Q: How does a small helical binder grip a surface where exposed hydrophobic side chains lie among acidic and basic ones? The target is a response regulator transcription factor from Carboxylicivirga.

Target sequence: MKNISVAVVDDHKLFREGLCSLLNELPYINEVVQACDGKEFIQLLNSKNHIDLVFMDVSMPIMGGEMATKKALEINHRLKIIALTMHVSEKVYANMLKAGASGYVLKSASFIEIKKALHTVLEGKRYAYQGGRNVVQTDEYIVVNSVFKSFTERELQITRYIGKGFTSVQIAEELQISKKTVDKHRENIFVKANVSNAIDLVIVAIRDGIIEV

Starting minibinder: SKSDKLLEKILEEMDRRFEELKEDAEFVGPDITRGQGLDLFLIFAPNISKFVRPSLPGFDEEQEQKIVKRLVDNFIEFMRAVREIRRRRDQQ

Here is the predicted structure of the unmutated complex.
């Protein structure tokens, strides 16, 4: 990966200039160009002969990121687009996927995460930010830094029963152990997963592939 | 009881929000991948947690586990819907 030309399209000057400065420090970046809105970016694309990847702010005046993404891909169907957003929203994510974005990252993300998204998308893969977790390759989901790596086999069993809707009494019956033992495992599970309730536990378990389809 | 009525309202609202999530996946269209479907869910799920969490102190474990089961069942159904979108594409 070398001689990559990148654009940053964002109406917030300090963020845009800061991101450009950090990107210019990468040895494989040839050029970083800026645009303050989608319209300016589309004009730049029509006059510019080479941009490989765009960091595209979603919420911009005049022409927002969804429209700019659609128009940009009409001009250059090979362009890679990473959406930058202030808020996590499944509707915004769906819209940017439909428009053709390859990545989706919070504007509050660290440069480590932004660089990871850049590398992933330039490799032809998809990136969707989830708090510093998970690189997805093609149709597979690869889990990195799972909290469940520290779980015992019994703790994993109990987590799966919780996901099936079992109470501590029911789990105790299934495993032929006391309810008191199940409750102690439950407390350890919640501490290890850094959650305070079973709803958040199963969301993390789904994220990390402990509960699957 | 009052907590049983609140539980039913939470389950109904959860089901409704999952129907909207299925519509988002349909809107993305036939190129949606399993991983993109999972990402839609993972972006969505904190909003379910935020909606439910204030009511949890008023529920016993059995009621809480009904919410957990419904969440997981809706997730499974959602991922099947994503798979079906792709299957229809592959049959063209």
């Amino acid at each position: 990966m070398k001689n990559i030309s990148v654009a940053v399209v964002d109406d917030h000057k300090l963020f845009r200039e800061g991101l450009c400065s950090l990107l210019n420090e990468l040895p494989y970046i040839n050029e970083v160009v800026q645009a303050c809105d989608g319209k300016e970016f589309i004009q730049l694309l029509n006059s510019k002969n080479h941009i490989d990847l765009v960091f595209m702010d979603v919420s911009m005046p005049i022409m927002g990121g969804e429209m700019a993404t659609k128009k940009a891909l009409e001009i250059n169907h090979r362009l890679k687009i990473i959406a930058l957003t202030m808020h996590v929203s499944e509707k915004v994510y769906a819209n940017m996927l439909k428009a053709g974005a390859s990545g989706y990252v919070l504007k509050s993300a660290s440069f480590i995460e932004i660089k990871k998204a850049l590398h992933t998308v330039l490799e032809g893969k998809r990136y969707a930010y989830q708090g510093g977790r998970n690189v997805v390759q093609t149709d597979e989901y690869i889990v990195v830094n799972s909290v469940f790596k520290s779980f015992t086999e019994r703790e994993l069993q109990i987590t799966r029963y919780i996901g099936k809707g079992f109470t501590s009494v029911q789990i105790a019956e299934e495993l032929q152990i006391s309810k008191k033992t199940v409750d102690k495992h439950r407390e350890n599970i919640f501490v290890k997963a850094n959650v305070s309730n079973a709803i958040d536990l199963v969301i993390v378990a789904i994220r990390d592939g402990i509960i699957e389809v | 009881s009052k907590s049983d009525k609140l539980l039913e309202k939470i389950l109904e609202e959860m089901d409704r929000r999952f129907e909207e999530l299925k519509e988002d996946a349909e809107f993305v269209g036939p190129d949606i991948t399993r991983g993109q479907g999972l990402d839609l869910f993972l972006i969505f799920a904190p909003n379910i947690s935020k909606f439910v969490r204030p009511s949890l102190p008023g529920f016993d474990e059995e009621q809480e586990q009904k919410i957990v089961k419904r969440l997981v069942d809706n997730f499974i159904e959602f991922m099947r819907a994503v798979r079906e979108i792709r299957r229809r594409r592959d049959q063209q």

A: It has to cover the nonpolar patches while accommodating the charges beside them. Binder helices 1 and 2 meet the region around target Glu90, Tyr93 and Arg126, while helices 2 and 3 cover target Ile199, Ile203 and Ile206. All structures and outcomes here are computed, not measured. Each mutant is compared with the baseline, the best design so far.

Q: Can Glu62Asp/Val72Pro in the binder be regarded as beneficial?

A: No, it is predicted to be severely detrimental. In helix 3, Val72 rests against target Gly163 and Val202, while Glu62 only grazes target Thr167. The mutant cannot be placed reliably. Proline lacks a backbone NH and plausibly disrupts the helix, though its effect is not isolated.

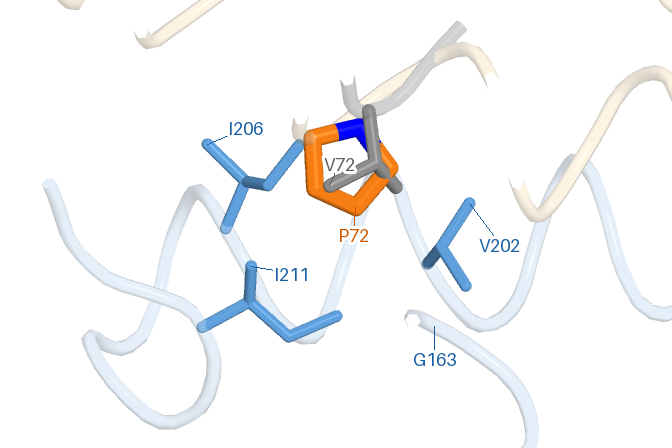
Val72Pro laid onto the baseline pose near target Gly163 and Val202, with the old side chain gray, the new one orange and target residues blue. These views use one predicted model apiece and draw its polar contacts as dashes; the text goes by what most predictions agree on, which may be fewer bonds.

Q: Does Asp24Glu/Val28Met do anything to binding at all?

A: Not really, it is predicted to be neutral. In helix 1, Glu24 touches target Lys91 without the aspartate's salt bridge, but also escapes the close approach to target Glu90. Met28 keeps target Ala94 and loses Leu97. Gains and losses may cancel.

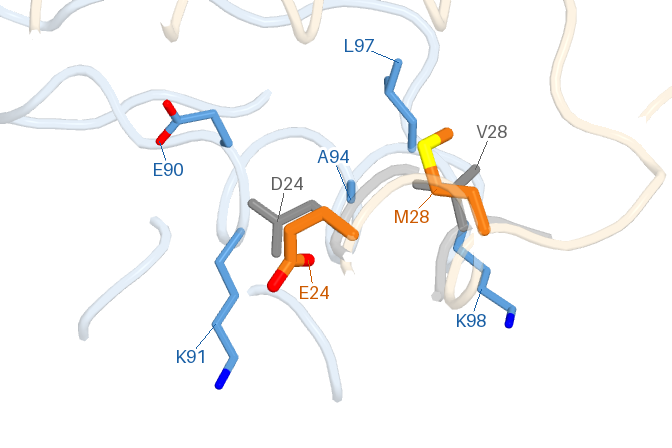
Asp24Glu/Val28Met beside target Glu90, Lys91, Ala94 and Leu97.

Q: Is my colleague right that Asp24Leu/Asn47Lys binds more poorly than the baseline?

A: No, it is predicted to bind more strongly, and it becomes the baseline. Leu24 gives up the salt bridge to target Lys91 and lies against Glu90, Lys91 and Ala94. In helix 2, Asn47 hardly reaches target Glu90, whereas Lys47 forms a salt bridge with it and hydrogen-bonds to the target's Val88 backbone. Removing a like charge and adding an opposite one could both help, so neither takes sole credit.

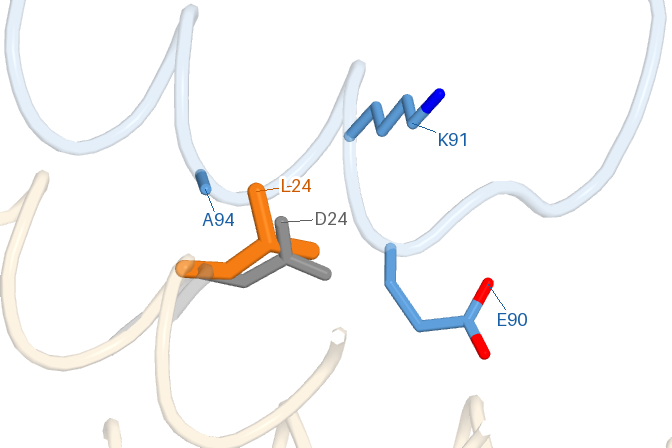
Asp24Leu with target Glu90, Lys91 and Ala94.

Q: Does Phe27Leu/Arg86Tyr help or hurt?

A: It hurts predicted binding. Phe27 in helix 1 covers target Ala94, Asn95 and Lys98, with a backbone hydrogen bond to that lysine. Leu27 merely touches the lysine, and nearby contacts with target Arg126 also thin out. Position 86 in helix 3 has no lasting contact either way. These changes do not establish which substitution is responsible.

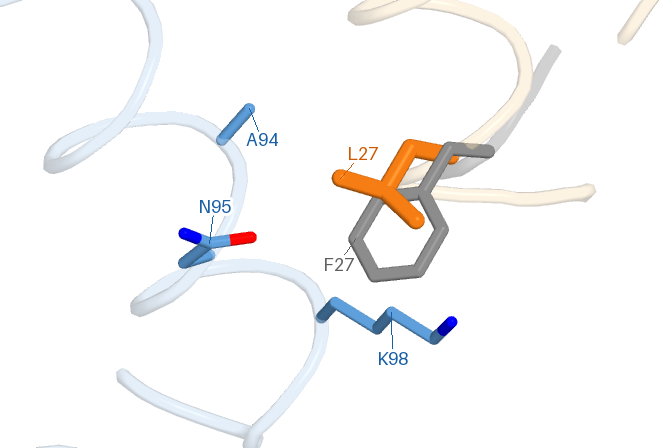
Phe27Leu beside target Ala94, Asn95 and Lys98.

Q: Is binding preserved, improved or reduced following Phe27Tyr/Ile43Ala?

A: Reduced, in the prediction. Ile43 in helix 2 nestles among target Val88, Ser89, Glu90, Tyr93 and Tyr129, of which alanine reaches only Ser89 and Glu90. Tyr27 keeps target Lys98 but loses Ala94 and Asn95. An underfilled pocket at binder position 43 is a plausible contributor.

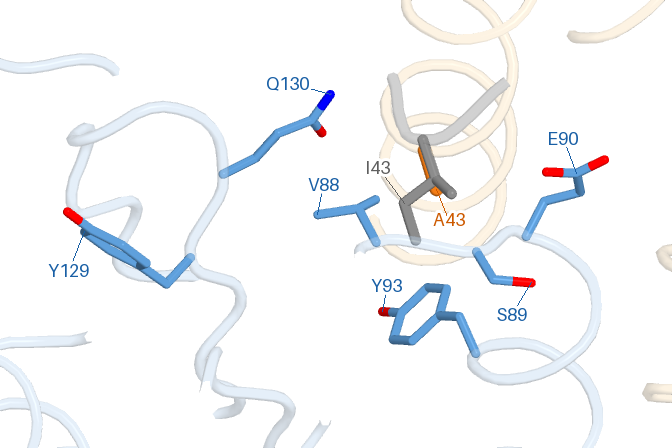
Ile43Ala among target Val88, Ser89, Glu90, Tyr93 and Tyr129.

Q: Predict the direction in which Leu21Arg/Leu42Asp shifts affinity.

A: Downward; affinity is expected to drop. Leu21 in helix 1 leans on target Glu90, while Arg21 finds no stable partner. In helix 2, Asp42 replaces leucine's packing against target Arg207 with salt bridges to Arg133 and Arg207. Binder Leu24 also loses some contact. The new ion pairs may not repay the lost packing and the cost of stripping water from charges.

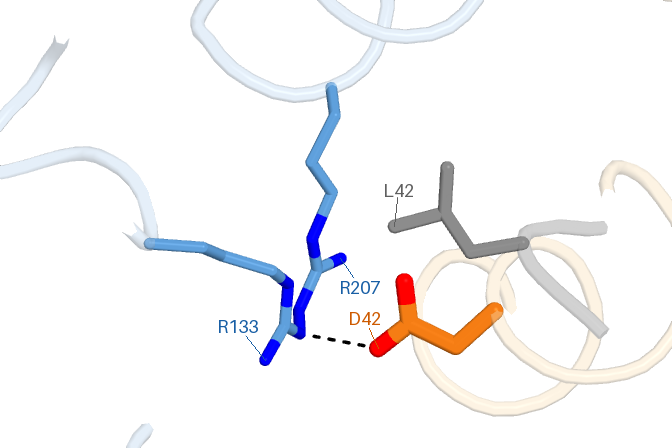
Leu42Asp near target Arg133 and Arg207, with the old binder laid onto the new pose.

Q: Is Ala45Trp/Glu61Asn beneficial for engaging the target?

A: No, it is predicted to be highly detrimental, leaving no dependable pose. Ala45 in helix 2 sits against target Ile203, and Glu61 in helix 3 hydrogen-bonds to the side chain and backbone of target Ser168. Tryptophan may be too bulky, or asparagine too short, but both ideas are inferences.

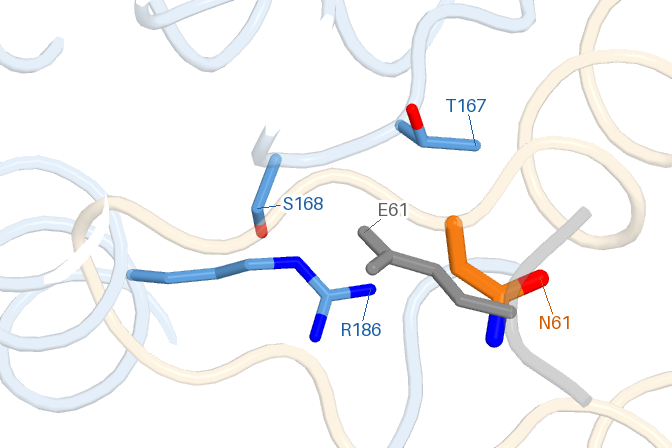
Glu61Asn laid onto the baseline pose near target Thr167, Ser168 and Arg186.

Q: Does Leu21Ala/Ile43Leu affect binding at all?

A: Yes, it weakens predicted binding. Ala21 no longer reaches target Glu90. Leu43 retains target Val88, Glu90 and Tyr129 but loses Ser89 and Tyr93. Leucine matches isoleucine in size, so shape may matter in this pocket, although the loss at binder position 21 could also explain the result.

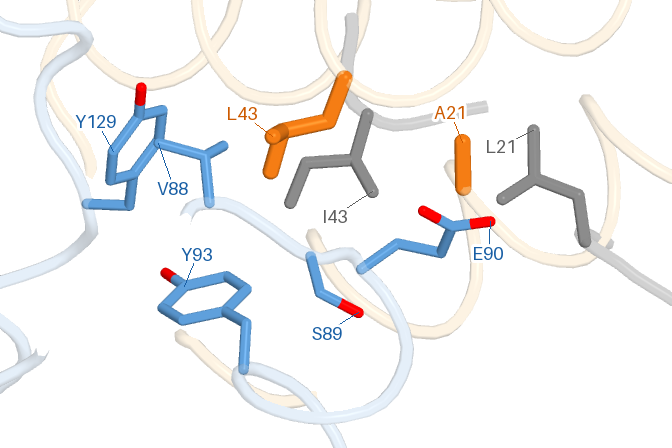
Leu21Ala/Ile43Leu with target Val88, Ser89, Glu90, Tyr93 and Tyr129.

Q: My colleague thinks Phe27Ala/Lys47Asp binds more poorly than the baseline. Is that true?

A: Yes, the prediction agrees with your colleague. Asp47 loses lysine's salt bridge and hydrogen bond and places a negative charge beside target Glu90. Ala27 only brushes target Lys98. Charge repulsion is a likely contributor, though it is not separated from removal of the ring.

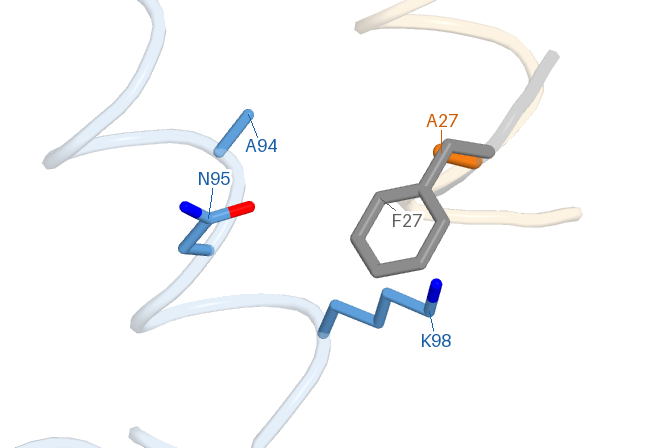
Phe27Ala beside target Ala94, Asn95 and Lys98.

Q: Does Phe27Glu/Lys47Arg help or hurt?

A: Neither, as modelled. Arg47 reproduces lysine's salt bridge to target Glu90 and its hydrogen bond to the Val88 backbone. Glu27 scarcely meets the target. This suggests that either positive side chain serves at binder position 47, and that the ring at 27 is dispensable here.

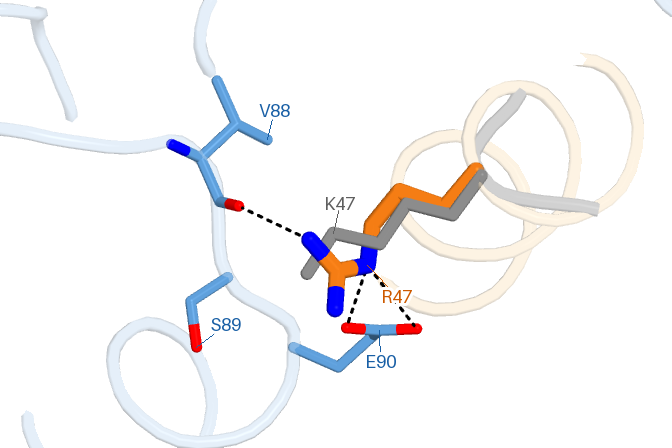
Lys47Arg with target Val88, Ser89 and Glu90.

Q: Does Gln36Glu/Asp39Gly leave binding preserved, improved or reduced?

A: Improved, by prediction, and this mutant becomes the baseline. Before the change, Gln36 touches target Leu97, while Asp39 pairs with target Arg126 and hydrogen-bonds to Tyr93. Afterwards Glu36 holds the salt bridge and lies along target Leu97, Arg126 and Ala128, while Gly39 just skims target Tyr93 and Tyr129. Binder Leu42 and Pro46 gain contacts, although some backbone hydrogen bonds disappear. Moving the acid one turn and clearing its old place may let helix 2 settle better.

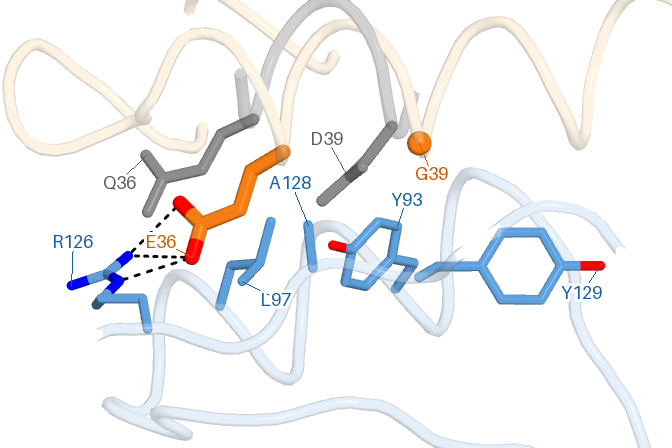
Gln36Glu/Asp39Gly among target Tyr93, Leu97, Arg126, Ala128 and Tyr129.

Q: Which way does Phe27Asn/Ile76Val shift affinity?

A: Neither way; predicted affinity is about unchanged. Asn27 loses the ring's packing but keeps the backbone hydrogen bond to target Lys98. Position 76 in helix 3 only grazes target Val213 with either side chain. Both positions appear peripheral.

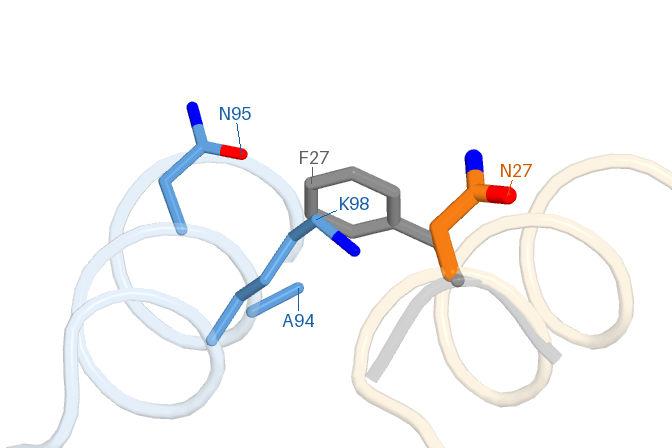
Phe27Asn beside target Ala94, Asn95 and Lys98.

Q: Can Phe27Trp/Leu71Ile be regarded as beneficial?

A: No, it is predicted to be inconsequential. Trp27 meets the same target residues as phenylalanine, so the larger ring adds no new partner. In helix 3, Ile71 touches target Ile199 where leucine touches Ile203, apparently an even hydrophobic trade.

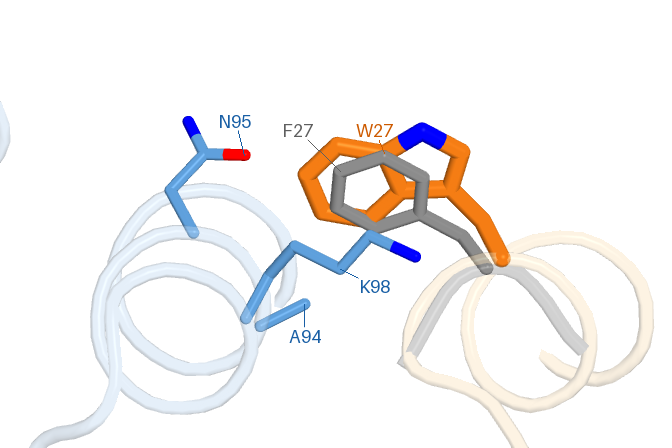
Phe27Trp beside target Ala94, Asn95 and Lys98.

Q: Does Glu36Gln/Gly39Pro do anything to binding?

A: Yes, it greatly weakens predicted binding. Gln36 offers target Arg126 a hydrogen bond in place of the salt bridge. Pro39 presses against target Tyr93, Ala128 and Tyr129, while binder Leu42 and Pro46 lose their recently gained contacts. Proline may distort helix 2 despite touching more of the target, and the missing charge may add to the cost.

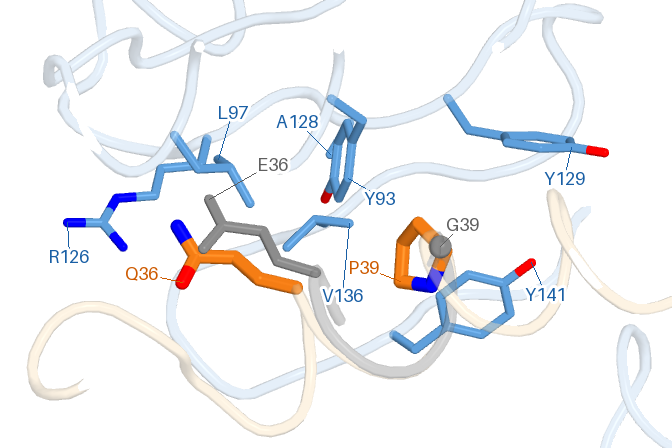
Glu36Gln/Gly39Pro among target Tyr93, Leu97, Arg126, Ala128 and Tyr129.

Q: Is it true, as my colleague suspects, that Ile43Arg/Val68Ile binds more poorly than the baseline?

A: Yes, that is the prediction. Arg43 gains a salt bridge to target Glu90 and a hydrogen bond to the Tyr129 backbone, but gives up packing against target Val88, Ser89 and Tyr129. Binder Leu21 and Leu24 also lose touch with target Glu90. In helix 3, Ile68 keeps valine's partners, which points, without proof, to arginine fitting its pocket poorly.

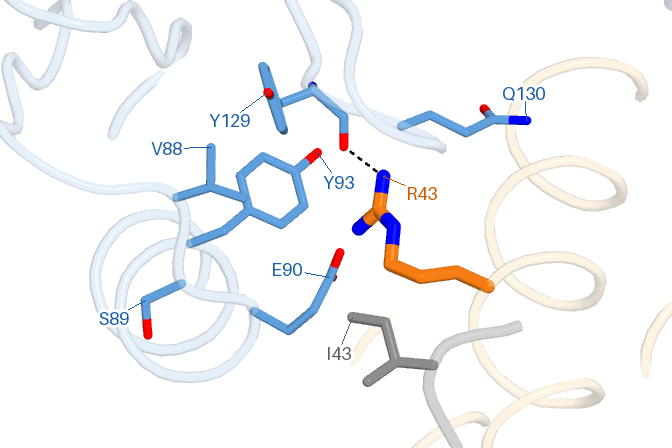
Ile43Arg among target Val88, Ser89, Glu90, Tyr93, Tyr129 and Gln130.

Q: Which design comes out best overall?

A: The one carrying Asp24Leu/Gln36Glu/Asp39Gly/Asn47Lys. Its predicted binding is far better than that of the start, and its interface is modelled with confidence.

Final sequence: SKSDKLLEKILEEMDRRFEELKELAEFVGPDITRGEGLGLFLIFAPKISKFVRPSLPGFDEEQEQKIVKRLVDNFIEFMRAVREIRRRRDQQ

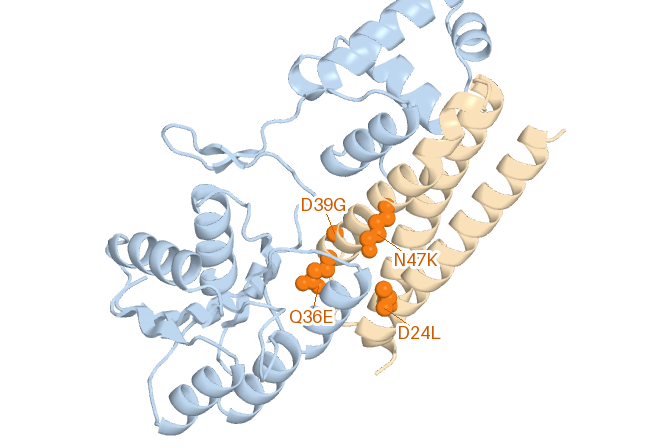
The whole final complex, with the target pale blue, the binder pale orange and side chains that differ from the start as orange spheres.

Q: What does this target want from a binder?

A: The predictions favor leucine at binder position 24 with lysine or arginine at 47, both facing target Glu90. They also favor glutamate at 36, facing target Arg126, together with glycine at 39. Binder Ile43 seems to supply the nonpolar shape suited to the pocket by target Tyr93, with Leu21 and Leu42 worth retaining, while position 27 accepts several quite different side chains.

Across the rest of the modelled interface, binder Ala45, Val68, Leu71, Val72 and Phe75 cover the hydrophobic surface from target Ile199 to Val213. At its edge, binder Arg53 pairs with target Asp200, and binder Glu61 with target Ser168 and Arg186.

Because the substitutions come in pairs, single-position lessons remain inferences. The predictions argue against proline at binder positions 39 or 72, an acid at 47, bulk at 45 combined with loss of Glu61, and trading fitted hydrophobic side chains at 42 or 43 for salt bridges.